# Sequence changes in an antibody Fv designed against profilin

The target was profilin from Eutheria: MSHLQTLLLDTLLGTKHVDSAALIKLQERSLCVASPGFNVMPSDVRTLVNGFAKNPLQTRREGLYFREKDYKCVRADDYSLYAKNENTGVVVVKTHLYLLVATYTEGMYPSVCVEATEKLGEYLRKKGS

The starting Fv, numbered sequentially along each chain, was: VH: QVQLVQSGSELKKPGASVKVSCKASGYTPLRRAINWVRQAPGQGLEWMGWIKLKDGKPTYAQGFTGRFVFSLDTSVSTAYLQISSLKAEDTAVYYCARTRVPPPDDTSPDYRLDVWGQGTTVTVSS VL: DIQMTQSPSTLSASVGDRVTITCRASQSISSNLAWYQQKPGKAPKLLIYKASSLKSGVPSRFSGSGSGTEFTLTISSLQPDDFATYYCQQTKTLPLTFGQGTKLEIK

In silico complex, binder last:
Amino acid sequence: MSHLQTLLLDTLLGTKHVDSAALIKLQERSLCVASPGFNVMPSDVRTLVNGFAKNPLQTRREGLYFREKDYKCVRADDYSLYAKNENTGVVVVKTHLYLLVATYTEGMYPSVCVEATEKLGEYLRKKGS
Amino acid sequence: QVQLVQSGSELKKPGASVKVSCKASGYTPLRRAINWVRQAPGQGLEWMGWIKLKDGKPTYAQGFTGRFVFSLDTSVSTAYLQISSLKAEDTAVYYCARTRVPPPDDTSPDYRLDVWGQGTTVTVSS
Amino acid sequence: DIQMTQSPSTLSASVGDRVTITCRASQSISSNLAWYQQKPGKAPKLLIYKASSLKSGVPSRFSGSGSGTEFTLTISSLQPDDFATYYCQQTKTLPLTFGQGTKLEIK
């Protein structure tokens, strides 16, 4: 298990309010690491990198199609995306090198998922990542 | 959950017009199209075309480019099928169904019909 | 236009049987094939998309396979609720086209 994967598990999944998490390399447009069982397809990576990261306003208007589901965009700006579908949701935070992706599902508090993801994103930005 | 609710059955005479509505409830992103599918009595399913929600631009299958008009009213989340100069052969159940229309740079779109209306029976008899 | 041909047109079977319905495309559609179930008086219901992906809520006795031009829908142990008409559809290009349907009847 890589050092980055351990970081995702401990800081995000360890809260009990993050179901899955991943890091996507912005420059390479590829998956870097993901929590076990989180199947992020190349098309999902393209959606986040070429859609959200390049045009957050369009993502705000059109919503997010991710892992075969439609999520209504609650927030999308240059640095973050919050999108939900009923009791599930996706939080994306942009750092210098990565898109940090976290999901939550039924029984999890979205606010805790958002806070943990934003904090890890801030940590990575401070490290030049 | 997304639902498509269609208007009720219609009994019409030849030469009349009919307008079938298809109202979407629940979240419907702009990158969708509402398809119209015809099923004549005892027959299979026939794709008539679709209308894209983002720009309201219809596409008609061959054979449906004349008397058939698709339209949208986005203020009430409703798609319409209008059939003019009705003929007996227009007797059918008409379904609306939703598909995803991905961005142009998607190299592998999949136009499956994931949500269906309950159908509207149009009967044309003299 | 891509033509879709189903076989058989009618299939008689008993509860508990394993049944297979085939669908052939006139040209390659990769894995862009959907299967629908339609009961009398009801709208079609999506069962399988991309040839083998099971729609959420569809019983696991349903499965799909194939790619290119040849595809199958299999019901591993037929239940009373499964007697219906089944349609395949290519989902790759416009115009969207359906197979003519397979009516699955109780023997």

All structures and outcomes were inferred from computational predictions rather than measured.

## Heavy R32->E + K54->R + R100->F

Given these three changes, binding was expected to diminish. In the starting design, the initial baseline, heavy R32 and K54 formed salt bridges with target D70 and E62 respectively, while heavy R100 lay against target Y65. The variant could not be placed reliably. A glutamate facing target D70 may have been repelled, but its effect was not isolated.

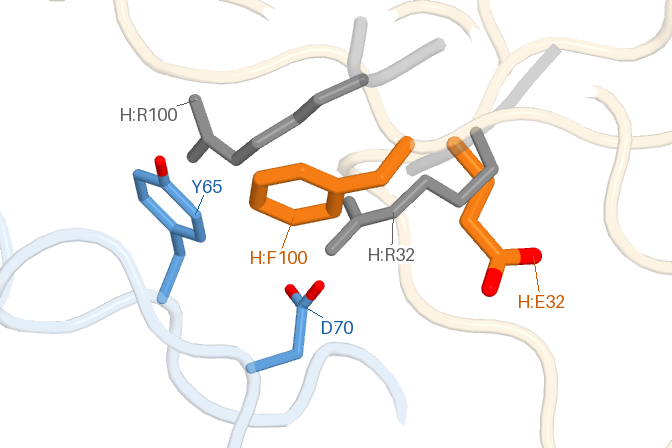
Heavy R100->F and R32->E are shown with target Y65 and D70, with old side chains gray, new ones orange and target residues blue. Each close-up shows one of several predicted models, with close polar atoms joined by dashes; the text follows the consensus of the predictions, so the two can differ.

## Heavy R31->G + R100->S + R112->Q

Replacing these three arginines was likely a setback. Heavy R31 had paired with target E62 and heavy R112 with target E68, while heavy R100 and R112 both contacted target Y65. No dependable binding mode emerged, plausibly because neutral side chains could not complement this acidic surface.

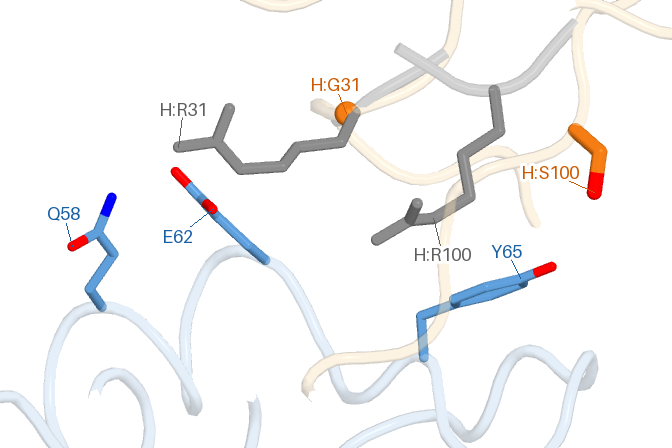
Heavy R31->G and R100->S are overlaid on the baseline pose beside target Q58, E62 and Y65.

## Heavy Y27->F + L30->A + R32->V

With these changes in CDR-H1, the predicted hold on profilin loosened. Heavy Y27 had rested on target D70 and K72, whereas heavy L30 had no regular partner. Valine could not reproduce the salt bridge from heavy R32 to target D70, a possible cause, although the variant's placement was uncertain.

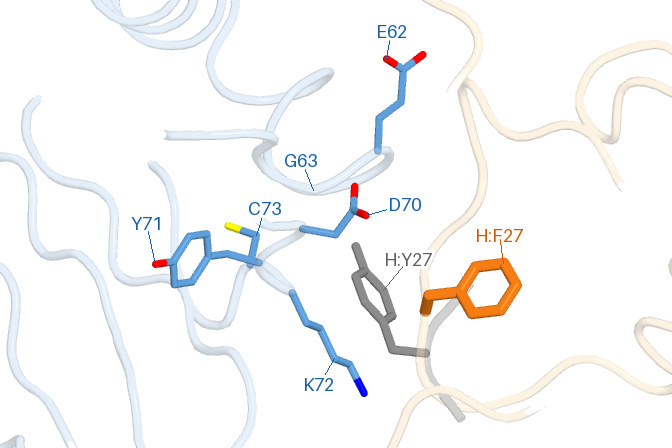
Heavy Y27->F is shown with target E62, G63, D70, Y71, K72 and C73.

## Heavy L30->I

The heavy L30->I variant was predicted to bind more strongly than the baseline, and replaced it. Leucine had made no consistent contact, but isoleucine packed against target E62. Branching closer to the backbone may have brought its nonpolar surface within reach of the glutamate.

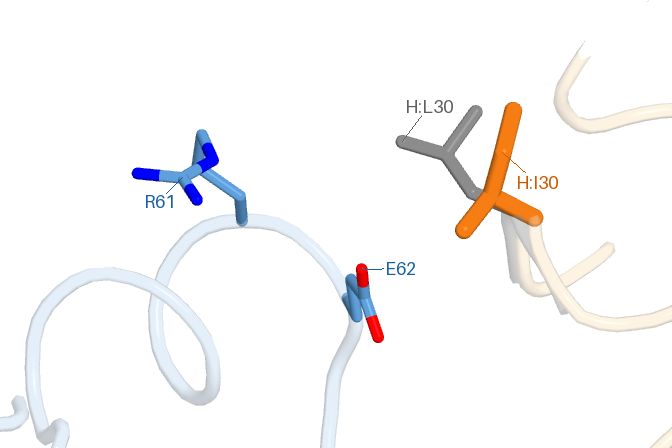
Heavy L30->I is shown with target R61 and E62.

## Heavy R100->M + light Y49->K + light K50->R

Given this combination, much weaker binding was expected. In the baseline, heavy R100 leaned on target Y65, light Y49 grazed target E68, and light K50 formed a salt bridge with that glutamate. Despite added positive charge on the light chain, the variant had no trustworthy orientation, leaving the cause unresolved.

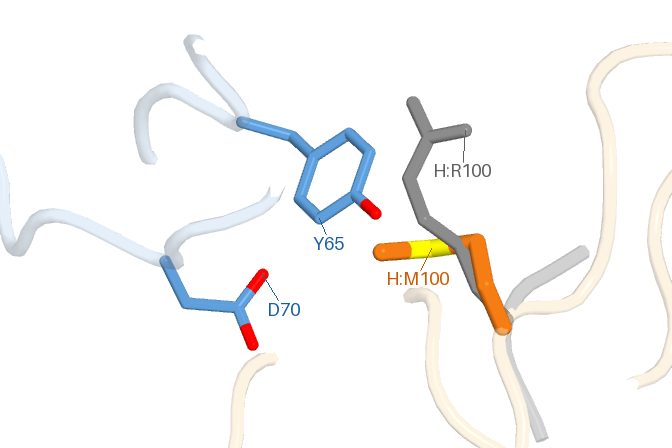
Heavy R100->M is shown with target Y65 and D70.

## Heavy R31->Y + L53->Y + R112->K

This set was likely a large improvement, and it became the baseline. Heavy Y31 still packed against target E62 but replaced the arginine's salt bridge with a hydrogen bond. Heavy K112 preserved the salt bridge to target E68 without the former hydrogen bond to target Y65. Neither residue at heavy position 53 made a lasting contact.

Elsewhere, light Y49 settled against target E68 and light K50 lost its salt bridge there, while heavy I30 lost its packing and heavy K54 its salt bridge with target E62. These contacts did not readily explain so large a gain, and no single change could be credited.

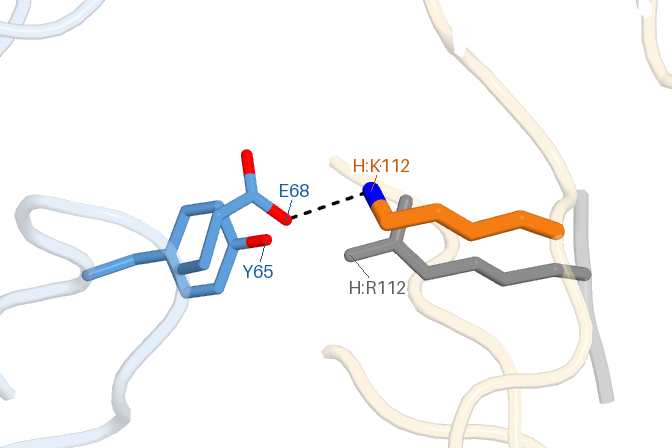
Heavy R112->K is shown with target Y65 and E68.

## Heavy S108->D

With heavy S108->D, the modelled hold on profilin was essentially unchanged, and the baseline was kept. Neither serine nor aspartate at this CDR-H3 position consistently reached the target, so the added charge apparently had no partner.

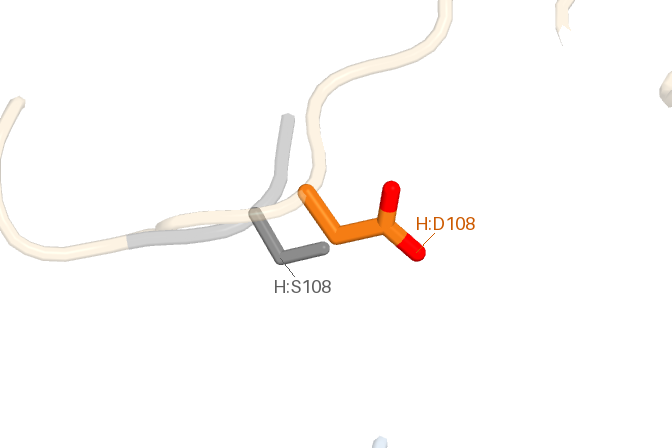
Heavy S108->D is shown with no target residue close enough to draw.

## Heavy T28->Q + Y31->R + K112->Y

This variant was predicted to bind less strongly than the baseline. Heavy position 28 stayed out of regular contact, and heavy R31 recovered its salt bridge with target E62. Heavy Y112 hydrogen-bonded to target Y65 and E68 in place of the lysine's salt bridge. Heavy I30 regained its packing against target E62, and light K50 its pairing with target E68. The restored contacts may not have offset losing the ring at heavy position 31 or the charge at heavy position 112.

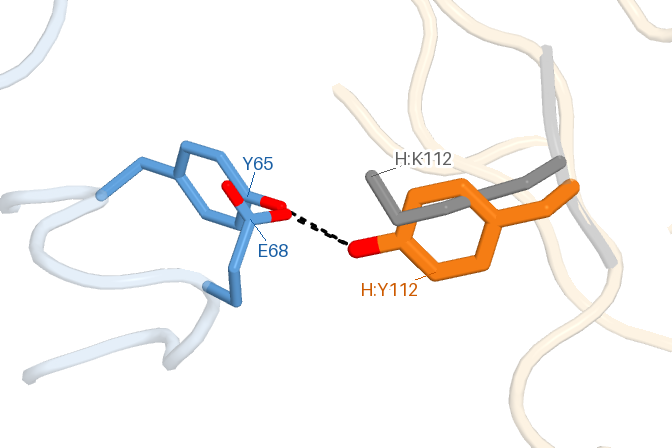
Heavy K112->Y is shown with target Y65 and E68.

## Heavy Y27->N + P29->A + R100->F

Given these changes, binding was expected to fall sharply. Heavy Y27 had lain across target D70, Y71 and K72, with heavy P29 against target D70 and heavy R100 against target Y65. Smaller CDR-H1 side chains would probably cover that strand less well, though no reliable complex was available to show it.

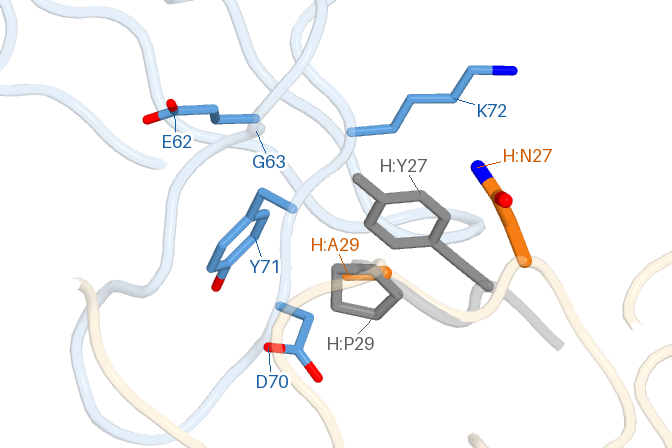
Heavy Y27->N and P29->A are overlaid on the baseline pose beside target E62, G63, D70, Y71 and K72.

## Heavy Y27->D + R32->H + R100->M

This trio was likely a severe setback. Near target D70, it replaced the ring of heavy Y27 with an acid and the salt-bridging heavy R32 with a mostly neutral histidine. It also altered the side chain resting on target Y65. The resulting geometry was uncertain, but a poorer charge match was a reasonable inference.

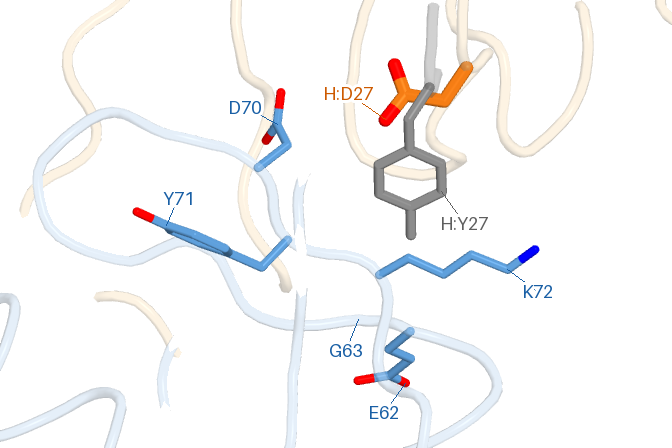
Heavy Y27->D is overlaid on the baseline pose beside target E62, G63, D70, Y71 and K72.

## Heavy K112->S

With heavy K112->S alone, the predicted hold loosened greatly. Serine was too short and lacked the charge to replace the lysine's salt bridge with target E68, and the Fv no longer adopted a well-defined position. This suggested that the pairing helped anchor CDR-H3.

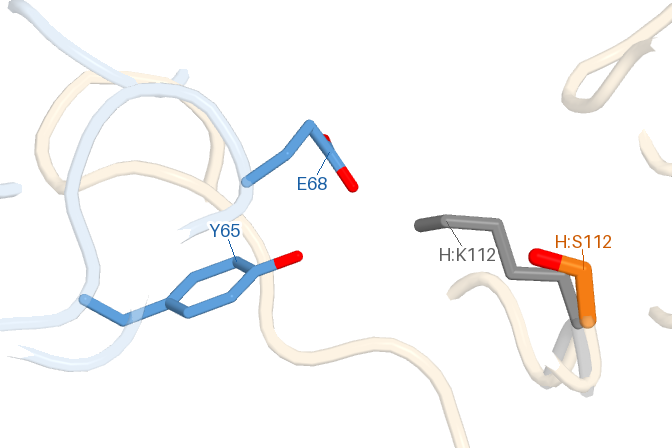
Heavy K112->S is overlaid on the baseline pose beside target Y65 and E68.

## Heavy Y31->F + heavy R100->K + light Y49->E

This variant was computed to bind far less strongly than the baseline. Phenylalanine lacked the hydroxyl available to heavy Y31 for bonding to target E62, lysine lacked the flat guanidinium group of heavy R100 near target Y65, and light E49 put an acid where tyrosine had met target E68. Any of these could have contributed, and no credible arrangement was found.

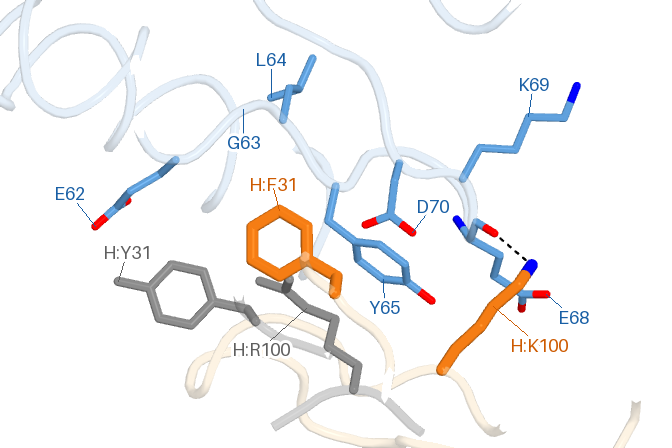
Heavy Y31->F and R100->K are shown with target E62, G63, L64, Y65, E68, K69 and D70.

## Heavy R32->N

Given heavy R32->N, greatly diminished binding was expected. The short, neutral asparagine could not form the arginine's salt bridge with target D70, and the complex became poorly defined. This isolated change implicated that bridge, in agreement with the losses in combinations carrying glutamate, valine or histidine here.

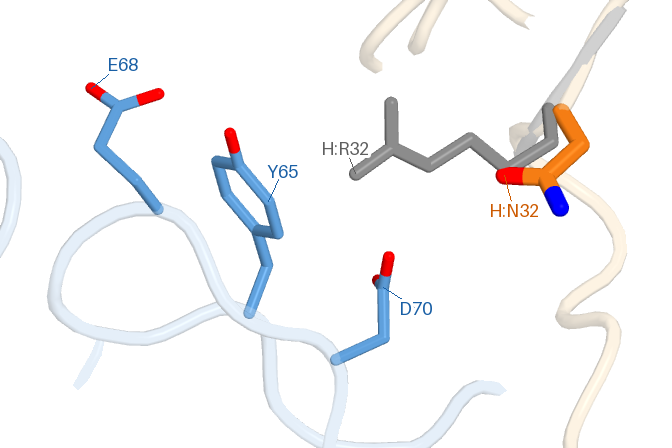
Heavy R32->N is shown with target Y65, E68 and D70.

## Heavy T99->S + T107->D + S108->D

These CDR-H3 changes were likely an improvement and were carried forward. None of the original residues had a stable target contact, nor did heavy S99, but both aspartates brushed target R46, suggesting a loose electrostatic attraction. Heavy I30 again packed against target E62, while heavy Y31 traded its hydrogen bond to that residue for packing and a backbone hydrogen bond at target L64. Since heavy S108->D alone had been neutral, the gain probably required at least one of its companions.

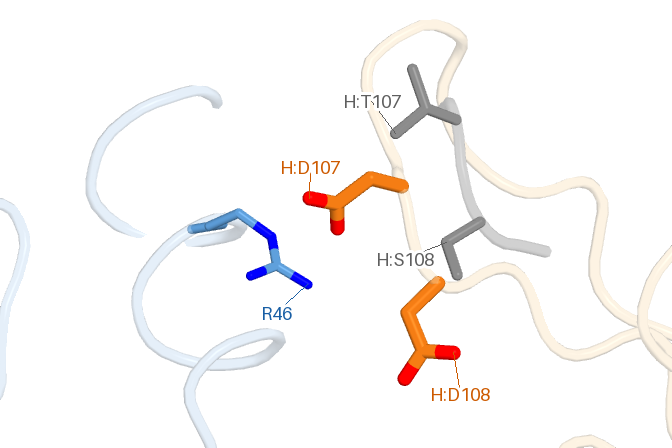
Heavy T107->D and S108->D are shown with target R46.

## Heavy P29->T + heavy R100->I + light Y49->F

With this combination, the modelled hold loosened. Heavy T29 kept the proline's packing against target D70, added hydrogen bonds to it and reached target G63. Heavy I100 still met target Y65, and light F49 still met target E68. Heavy Y31, however, lost its packing against target L64 and its bonds to the backbone of target L64 and Y65, bonding again to target E62. That rearrangement may have outweighed the local gains.

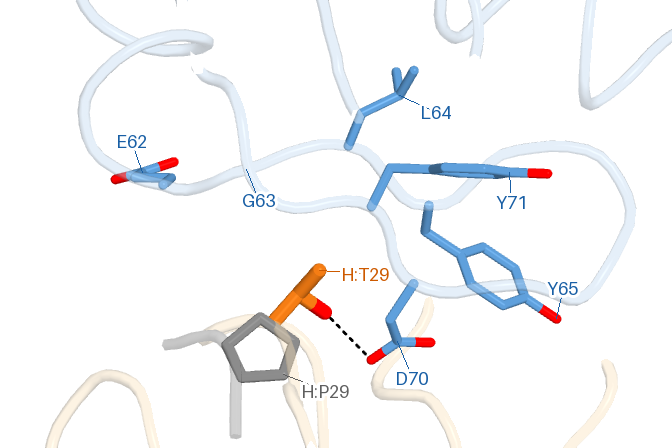
Heavy P29->T is shown with target E62, G63, L64, Y65, D70 and Y71.

## Heavy Y27->H + R100->S + D105->I

This variant was predicted to bind much more weakly than the baseline. Heavy D105 had no persistent partner, but heavy Y27 had covered target D70 through K72, and heavy R100 had covered target Y65. Shrinking both plausibly removed useful packing, although the new contacts could not be determined with confidence.

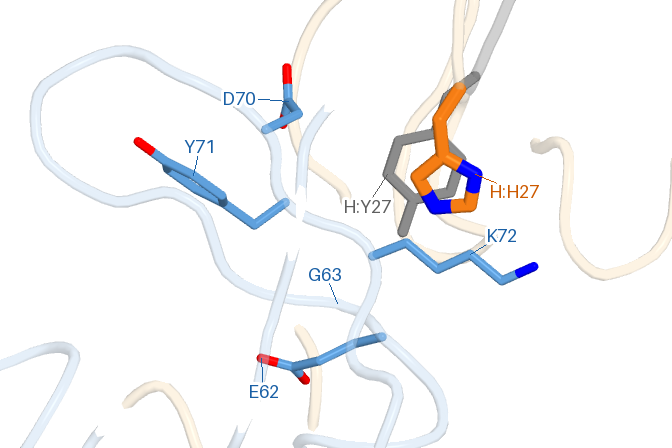
Heavy Y27->H is shown with target E62, G63, D70, Y71 and K72.

## The resulting design and the preferences of profilin

The best design carried heavy L30->I + R31->Y + L53->Y + T99->S + T107->D + S108->D + R112->K, with the light chain unchanged. It was predicted to bind far better than the start, through a confidently modelled interface.

Its sequence was: VH: QVQLVQSGSELKKPGASVKVSCKASGYTPIYRAINWVRQAPGQGLEWMGWIKYKDGKPTYAQGFTGRFVFSLDTSVSTAYLQISSLKAEDTAVYYCARSRVPPPDDDDPDYKLDVWGQGTTVTVSS VL: DIQMTQSPSTLSASVGDRVTITCRASQSISSNLAWYQQKPGKAPKLLIYKASSLKSGVPSRFSGSGSGTEFTLTISSLQPDDFATYYCQQTKTLPLTFGQGTKLEIK

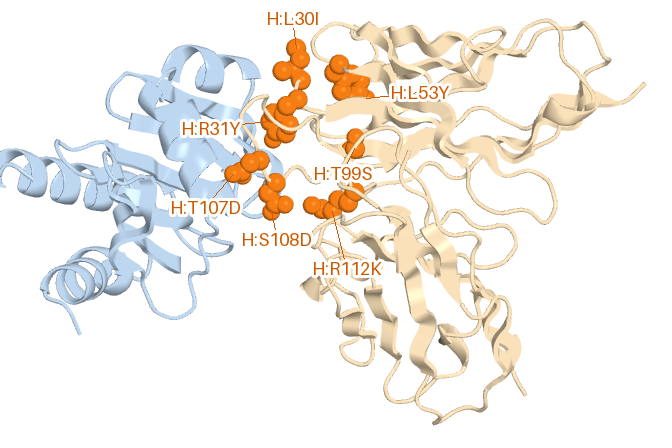
The whole final complex is shown with the target pale blue, the binder pale orange and side chains differing from the start as orange spheres.

The predictions favored long, positively charged side chains facing profilin's acidic residues: heavy R32 and R98 at target D70, heavy K112 at target E68, and heavy K54 at target E62, a bridge present again in the final complex. The evidence was strongest for heavy R32 and K112, where single changes caused large predicted losses.

Around these charges, the favored design offered aromatic and nonpolar surfaces. Heavy Y27 and P29 lay on the strand bearing target D70, the branched heavy I30 on target E62, and light Y49 on target E68. Heavy Y31 combined packing with hydrogen bonds to target D70 and the backbone of target L64 and Y65. Every variant replacing heavy Y27, or heavy R100 against target Y65, fared worse, although neither was changed alone.

Acidic side chains appeared acceptable at heavy positions 107 and 108, near target R46. The predictions argued against short, neutral residues at heavy positions 32 and 112 and, more tentatively, against acids facing target E68 or D70 and smaller side chains at heavy positions 27 and 100.